# Side-chain swaps in a nanobody against an Activator of Hsp90 ATPase 1 family protein

The target was a protein of the Activator of Hsp90 ATPase 1 family, or possibly one domain of it. The site covered a stretch of β-strands, rich in charged residues, and the adjoining loops.

Target sequence: MSWSLERDDGTVTEWERSDGYATVRLRERADGGFVVRLDVMEQAVDESAYERERFDDGEAAAERAAAWRDAHDLDE

Starting nanobody (VHH): EVQLVESGGGLVQPGGSLTLSCAASGFTSSIHITAWYRQAPGKKRELVAGINRKDILKYADSVKGRFTISRDNAKNSVYLQMNSLRAEDTAVYYCAAMVKDPDGDEYRFKYWGQGTLVTVSS

Predicted starting complex, target first:
């Protein structure tokens, strides 16, 4: 697994890729909704990948966080 | 806020070397990644090299083996040693800092210096 759990405080769950250049964060909002955020430093483009998606369902948010970790995992 | 000041750019012949410096001030403890980007005329800004808070390094393929990034935490400075320079390396070089927003879900702030010009010409 190329990702490590860097924060898990009941409200925020955050994973960092082993190279330290990508982060996925899942946050429960005060209104009960969820936000998943992806931060990846990109080569050869003029901006990094910054994705953010809102969910009403925590299970859906967790699936998105896992999907983004898989999609942006290190090769080899 | 974080402020970044680049220095060290100039004119050099192909095969030559330059060292760029990036001095950081302000809330520098919030910096997660410091990186060098460059932009040649008519091209998009591209990553050159990065160093994170764990001293893990990242390089663009086009500069591997020729450029070295390093950090001096005592001086709040990051350096780019550029060797074996080529005409293709001609660009404005920017220092950038990426910070994590510890409590928000809206923004990840980026701070940029004003840039330093490197010209590689015979």
């Amino acid at each position: 697994m190329s990702w490590s759990l860097e924060r898990d405080d009941g409200t925020v769950t955050e994973w960092e890729r082993s190279d330290g250049y990508a982060t996925v964060r899942l946050r429960e909002r005060a209104d009960g909704g969820f936000v998943v955020r992806l931060d990846v430093m990109e080569q050869a483009v003029d901006e990094s990948a910054y994705e953010r998606e809102r969910f009403d369902d925590g299970e859906a948010a967790a699936e998105r966080a896992a999907a983004w970790r898989d999609a942006h995992d290190l090769d080899e | 806020e974080v402020q970044l000041v680049e220095s060290g750019g100039g004119l050099v012949q192909p095969g030559g070397s330059l060292t760029l410096s990036c001095a950081a001030s302000g809330f520098t403890s919030s910096i997660h990644i410091t990186a060098w980007y460059r932009q040649a005329p008519g091209k998009k800004r591209e990553l050159v090299a990065g160093i994170n808070r764990k001293d893990i390094l990242k390089y663009a393929d086009s500069v591997k083996g020729r450029f070295t990034i390093s950090r001096d935490n005592a001086k709040n400075s990051v350096y780019l040693q550029m060797n074996s320079l080529r005409a293709e390396d001609t660009a404005v070089y920017y220092c950038a800092a990426m910070v994590k927003d510890p409590d928000g879900d809206e923004y990840r702030f980026k701070y940029w210096g004003q840039g330093t010009l490197v010209t590689v010409s015979s």

All structures and binding effects described here were inferred by computation, not observed in experiments. Residues are numbered sequentially along each chain, without an antibody scheme. Each candidate was built from, and compared with, the best design so far, called the reference.

## M98Y

M98, in the binder's CDR3, had no stable contact with the target. With tyrosine there, the candidate scored above the starting design and became the reference. Y98 packed against target M41, and binder W112 gained contact with target V45. The aromatic ring probably covered surface that methionine had left unused.

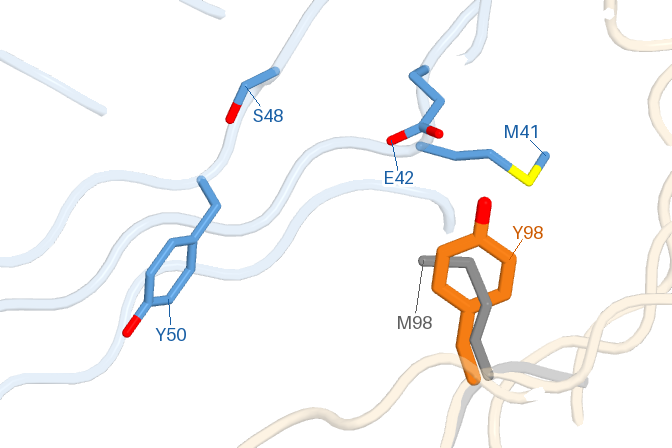
The M98Y swap is shown with the old side chain in gray, the new one in orange, and target M41, E42, S48 and Y50 in blue. Only one of the repeated predictions is pictured each time, with dashes for its possible hydrogen bonds; the text goes by what most predictions agree on, which may be fewer bonds.

## G104S and E106D

In CDR3, G104 made a backbone hydrogen bond to target R25, while E106 only grazed target R37 and R52. Predicted binding was improved by the two swaps, and both were kept. S104 retained the backbone bond, D106 formed a salt bridge with target R52, and the backbone of binder P102 bonded to target R27. The loop appeared to fit this basic patch more closely.

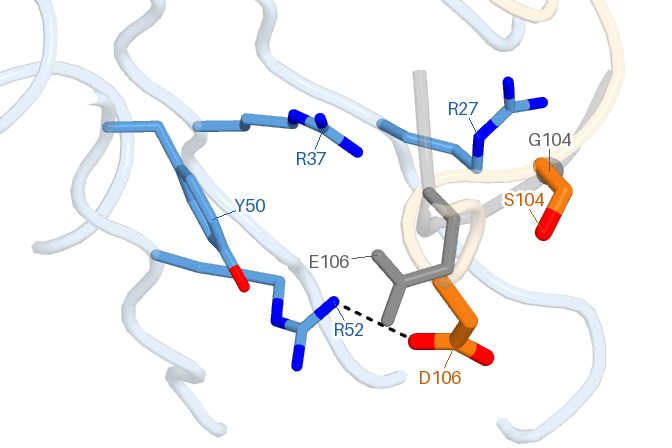
G104S and E106D are shown with target R27, R37, Y50 and R52.

## L57P

L57 in CDR2, which lightly touched target Y21, was changed to proline. Predicted affinity was lower, and the swap was dropped. P57 was just as peripheral, but binder H32 and Y37 lost hydrogen bonds to target E16 and E42, respectively. Proline restricts the backbone, so the effect may have been indirect.

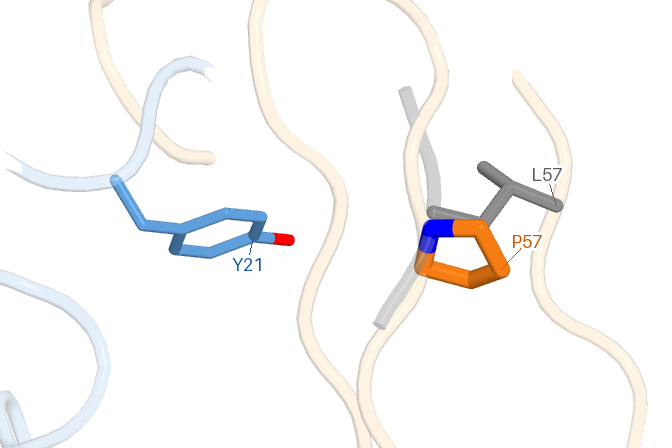
L57P is shown beside target Y21.

## A35D and Y98V

A35 in CDR1 brushed target M41, whereas binder Y98 packed against it and hydrogen-bonded to target E42. The double swap scored below the reference. D35 gained a hydrogen bond to target Y21, and V98 still met M41 but lost the bond to E42. Either the missing ring or the cost of partly burying an acid could have been responsible.

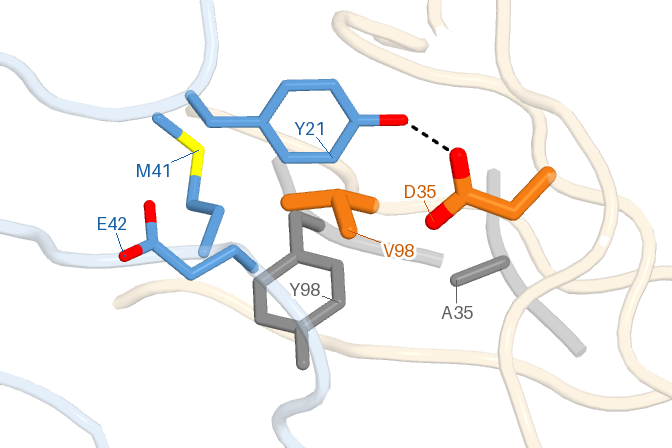
A35D and Y98V are shown with target Y21, M41 and E42.

## I33V and N52Y

I33 in CDR1 lay against target Y21 and M41. N52 in CDR2 also contacted Y21 and hydrogen-bonded to the backbone of target D19 and G20. Swapping both was expected to reduce affinity greatly. The candidate could not be placed reliably on the target, so its contacts were unknown. Tyrosine may have been too bulky beside this target loop.

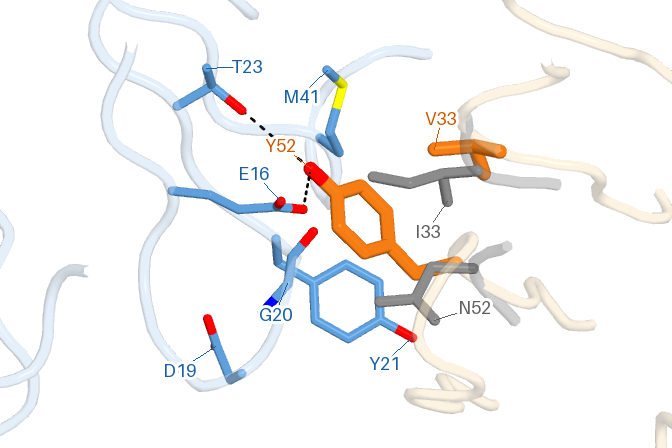
I33V and N52Y are shown with target E16, D19, G20, Y21, T23 and M41.

## I33T and N52L

The same two binder residues, both resting on target Y21, were next changed to threonine and leucine. Predicted affinity was far lower, again without a dependable binding orientation. Threonine brings polarity to a hydrophobic contact, and leucine cannot make side-chain hydrogen bonds, so either swap might have hurt.

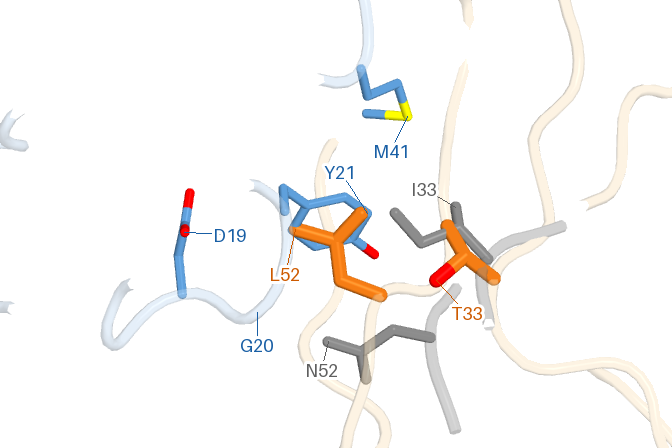
I33T and N52L are laid onto the reference pose, near target D19, G20, Y21 and M41.

## G50D and N52S

In CDR2, G50 made a backbone hydrogen bond to target Y21, and N52 held the target loop from D19 to Y21. This pair was predicted to be helpful and was carried forward. The binder shifted, with D50 packing against and hydrogen-bonding to Y21, and S52 bonding to the D19 backbone. Binder H32 now reached target M41, and binder K54 lay against target E16 and D19. A smaller polar residue at 52 may have allowed this seating, although neither swap was tested alone.

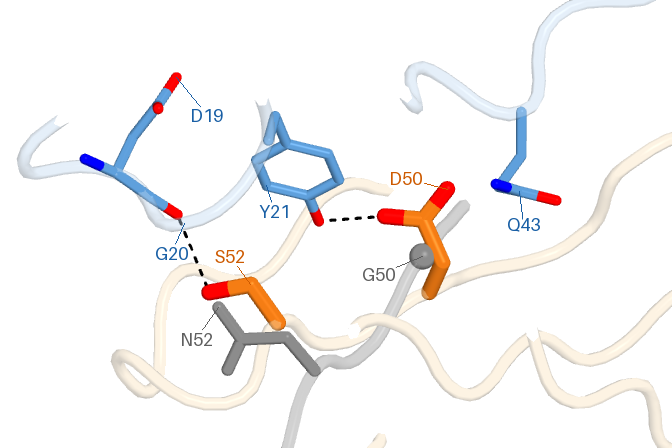
G50D and N52S are shown with target D19, G20, Y21 and Q43.

## H32Y, D50G and R108P

Binder H32 (CDR1) touched target M41, D50 bonded to target Y21, and R108 (CDR3) rested on target Y50. With all three swapped, predicted binding was reduced, and the reference stood. Y32 hydrogen-bonded to target E14 and packed against target T23 and M41, while P108 stayed on Y50. G50 offered Y21 only a backbone bond, a loss that may have outweighed the gains.

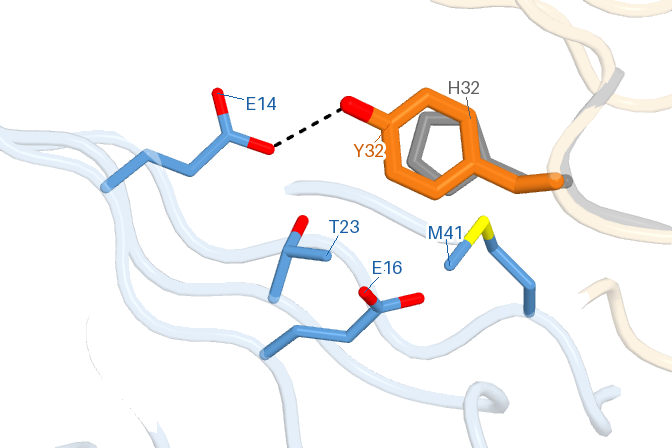
H32Y is shown with target E14, E16, T23 and M41.

## I33W and I56Y

Two binder isoleucines became aromatic: I33, which contacted target Y21 and M41, and I56 in CDR2, which contacted target D19 and Y21. The candidate scored far below the reference. Both positions kept their partners, and W33 added target V40, so the contacts did not explain the drop. Crowding around Y21 was one possibility.

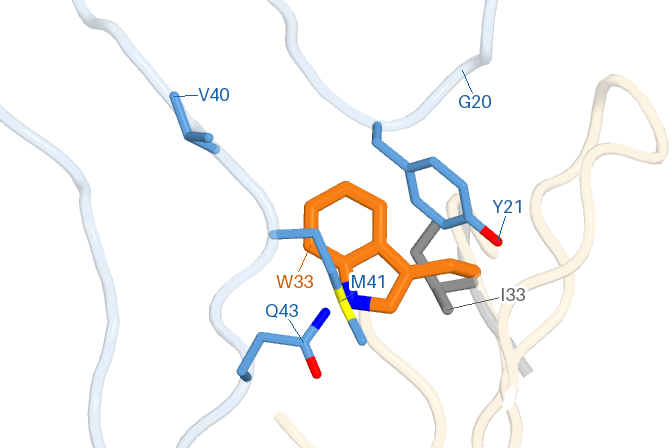
I33W is shown with target G20, Y21, V40, M41 and Q43.

## S104G

Binder S104, whose backbone bonded to target R25, was returned to glycine. This single swap was predicted to be very harmful. The backbone bond survived, but binder P102 lost its bond to target R27, and binder D105 its salt bridge with R25. Serine probably helped to shape CDR3 in a way that the more flexible glycine could not.

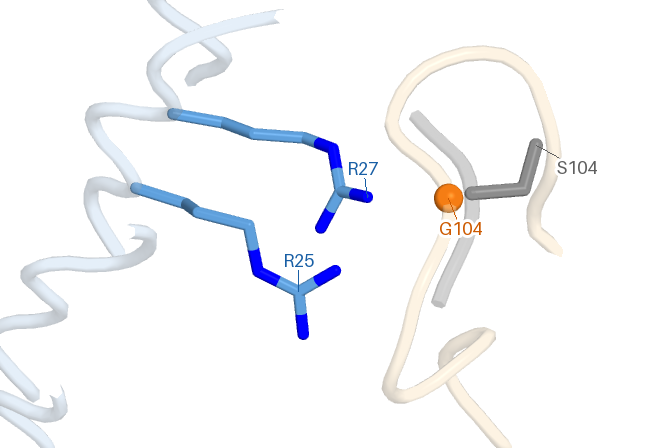
S104G is shown with target R25 and R27.

## S104Q and D106A

Near the bond from binder S104 to target R25, binder D106 made a salt bridge with target R52 and a backbone bond to target Y50. Replacing both residues sharply reduced predicted binding. Q104 and A106 made only glancing contacts, and binder P102 and Y107 lost backbone bonds to target R27 and R37. The loop seemed to have loosened from the basic patch.

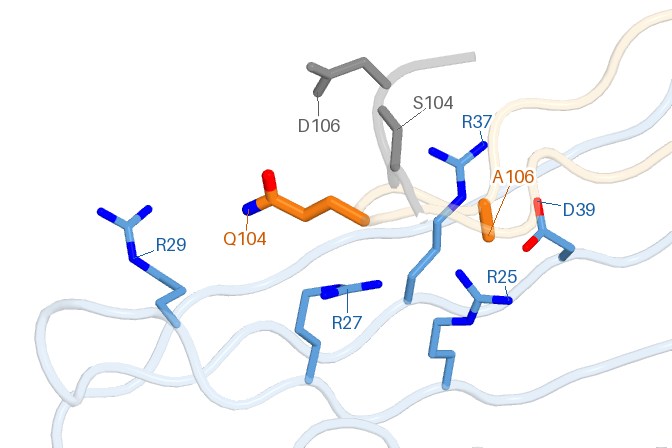
S104Q and D106A are shown with target R25, R27, R29, R37 and D39, the old binder laid onto the new pose.

## D101A

D101 in CDR3 bonded to target R25 through its backbone. With alanine in its place, predicted affinity was much lower. That bond remained, but the links from binder P102 to target R27 and from binder D105 to target R25 disappeared, as with S104G. The aspartate side chain therefore probably supported the loop's conformation.

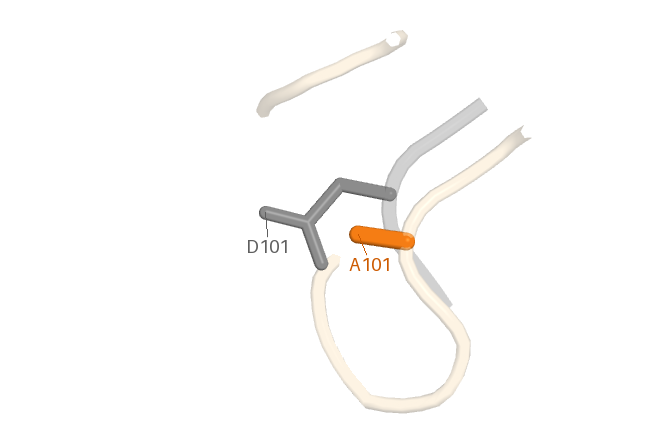
D101A is shown with no target residue near enough to be drawn.

## H32Y, L57P and R108P

Binder H32 and R108 lay against target M41 and Y50, respectively, and binder L57 had no lasting contact. Together, the swaps were expected to enhance affinity, and the candidate became the reference. Y32 again bonded to target E14 and packed against T23 and M41, P108 stayed on Y50, and P57 skimmed target Y21. Binder D50 and S52 gained backbone bonds to Y21.

The earlier triple swap had removed D50 and left L57, so keeping the aspartate, adding the proline, or both made the difference. Because L57P alone had scored below an earlier reference, any benefit from it probably depended on its surroundings.

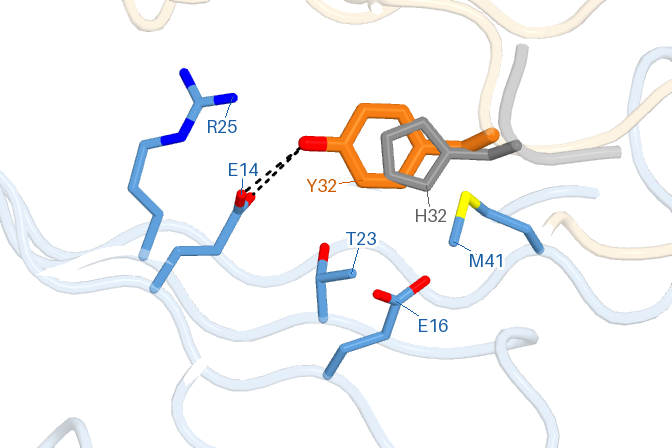
H32Y is shown with target E14, E16, T23, R25 and M41.

## K100Y and K110I

In CDR3, K100 formed salt bridges with target E14 and D39, although it lay close to the like charges of target R25 and R37. K110 had no consistent partner. The candidate carrying both swaps scored far below the reference. Y100 hydrogen-bonded to target E14 and T23, and I110 touched target V45. Loss of the salt bridges was a plausible cause.

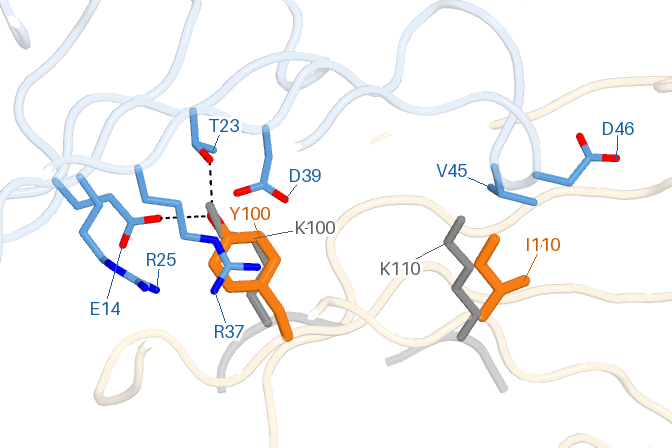
K100Y and K110I are shown with target E14, T23, R25, R37, D39 and V45.

## K54W, K58V and D105E

Each of these binder residues formed salt bridges: K54 with target E6, K58 with target E42, and D105 with target R25 and R27. Predicted binding was greatly reduced by the swaps. W54 and V58 still packed against the target but could not pair with its charges, while the longer E105 paired with target R29 and R52 instead. Disrupted charge matching was the likely cause, though no single swap could be blamed.

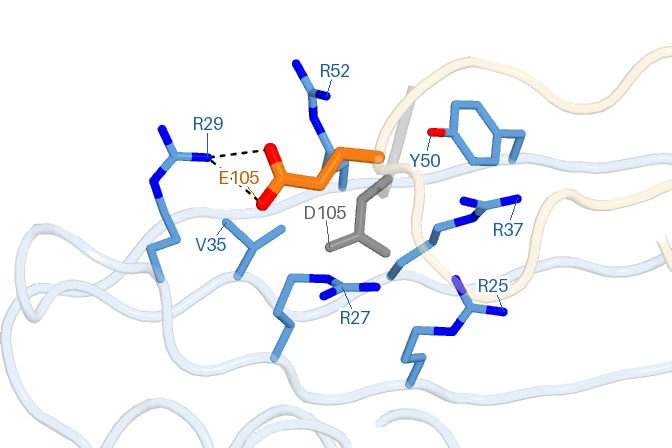
D105E is shown with target R25, R27, R29, V35 and R52.

## K110I

Binder K110, which lacked a stable contact, was now swapped alone. Predicted binding was essentially unchanged, and the reference was retained. I110 again met target V45, while binder L47 lost contact with target Q43. This pointed to K100Y as the source of the large drop when the two were combined.

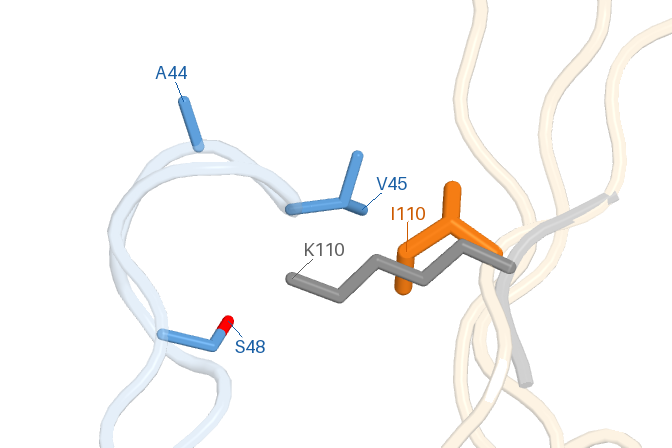
K110I is shown with target A44, V45 and S48.

## P57I and P108W

Binder P57 grazed target Y21, and binder P108 sat on target Y50. Replacing both prolines was predicted to be harmful, and neither swap was kept. I57 remained peripheral, W108 contacted target S48 instead of Y50, and binder D50 and S52 lost their backbone bonds to Y21. Those bonds had appeared alongside P57, which suggested that it helped to shape CDR2.

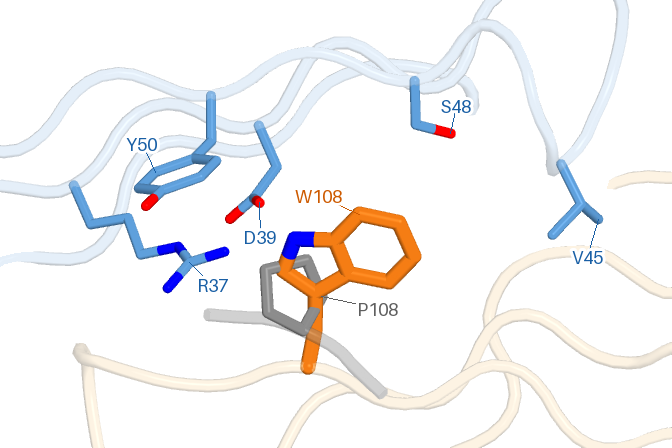
P108W is shown with target R37, D39, V45, S48 and Y50.

## The final design and what the predictions favored

The best design was the candidate that added H32Y, L57P and R108P to the retained swaps M98Y, G104S, E106D, G50D and N52S. It scored far above the starting nanobody, and its interface was predicted with confidence.

Final sequence: EVQLVESGGGLVQPGGSLTLSCAASGFTSSIYITAWYRQAPGKKRELVADISRKDIPKYADSVKGRFTISRDNAKNSVYLQMNSLRAEDTAVYYCAAYVKDPDSDDYPFKYWGQGTLVTVSS

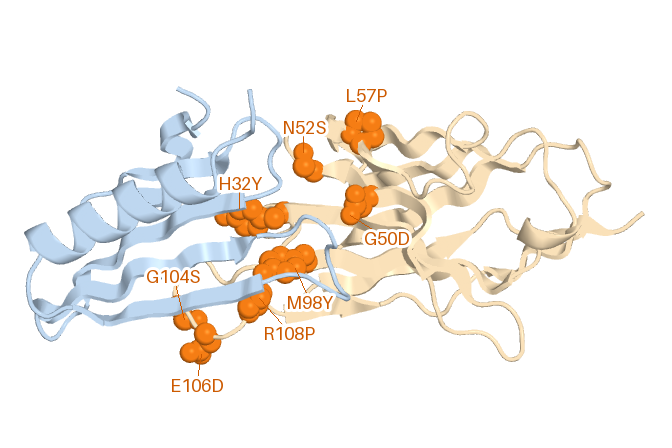
The whole final complex is shown with the target in pale blue, the binder in pale orange, and side chains that differ from the start as orange spheres.

Around target Y21 and M41, the predictions favored a binder with isoleucines at 33 and 56, small polar residues at 50 and 52, and tyrosines at 32 and 98. Across the charged surface, they favored opposite charges: binder K100 between target E14 and D39, binder K54 and K58 at target E6 and E42, and the short acids D105 and D106 among the target's arginines. Binder D101 and S104 each mattered greatly, probably by shaping CDR3, whereas prolines at 57 and 108 were favored only in combination with other swaps.

The predictions argued against bulky or hydrophobic replacements at binder position 52, added aromatic bulk at 33 and 56, removal of paired charges, and glycine at 104. Most of these cautions came from combined swaps, so they applied more firmly to groups of positions than to any one residue.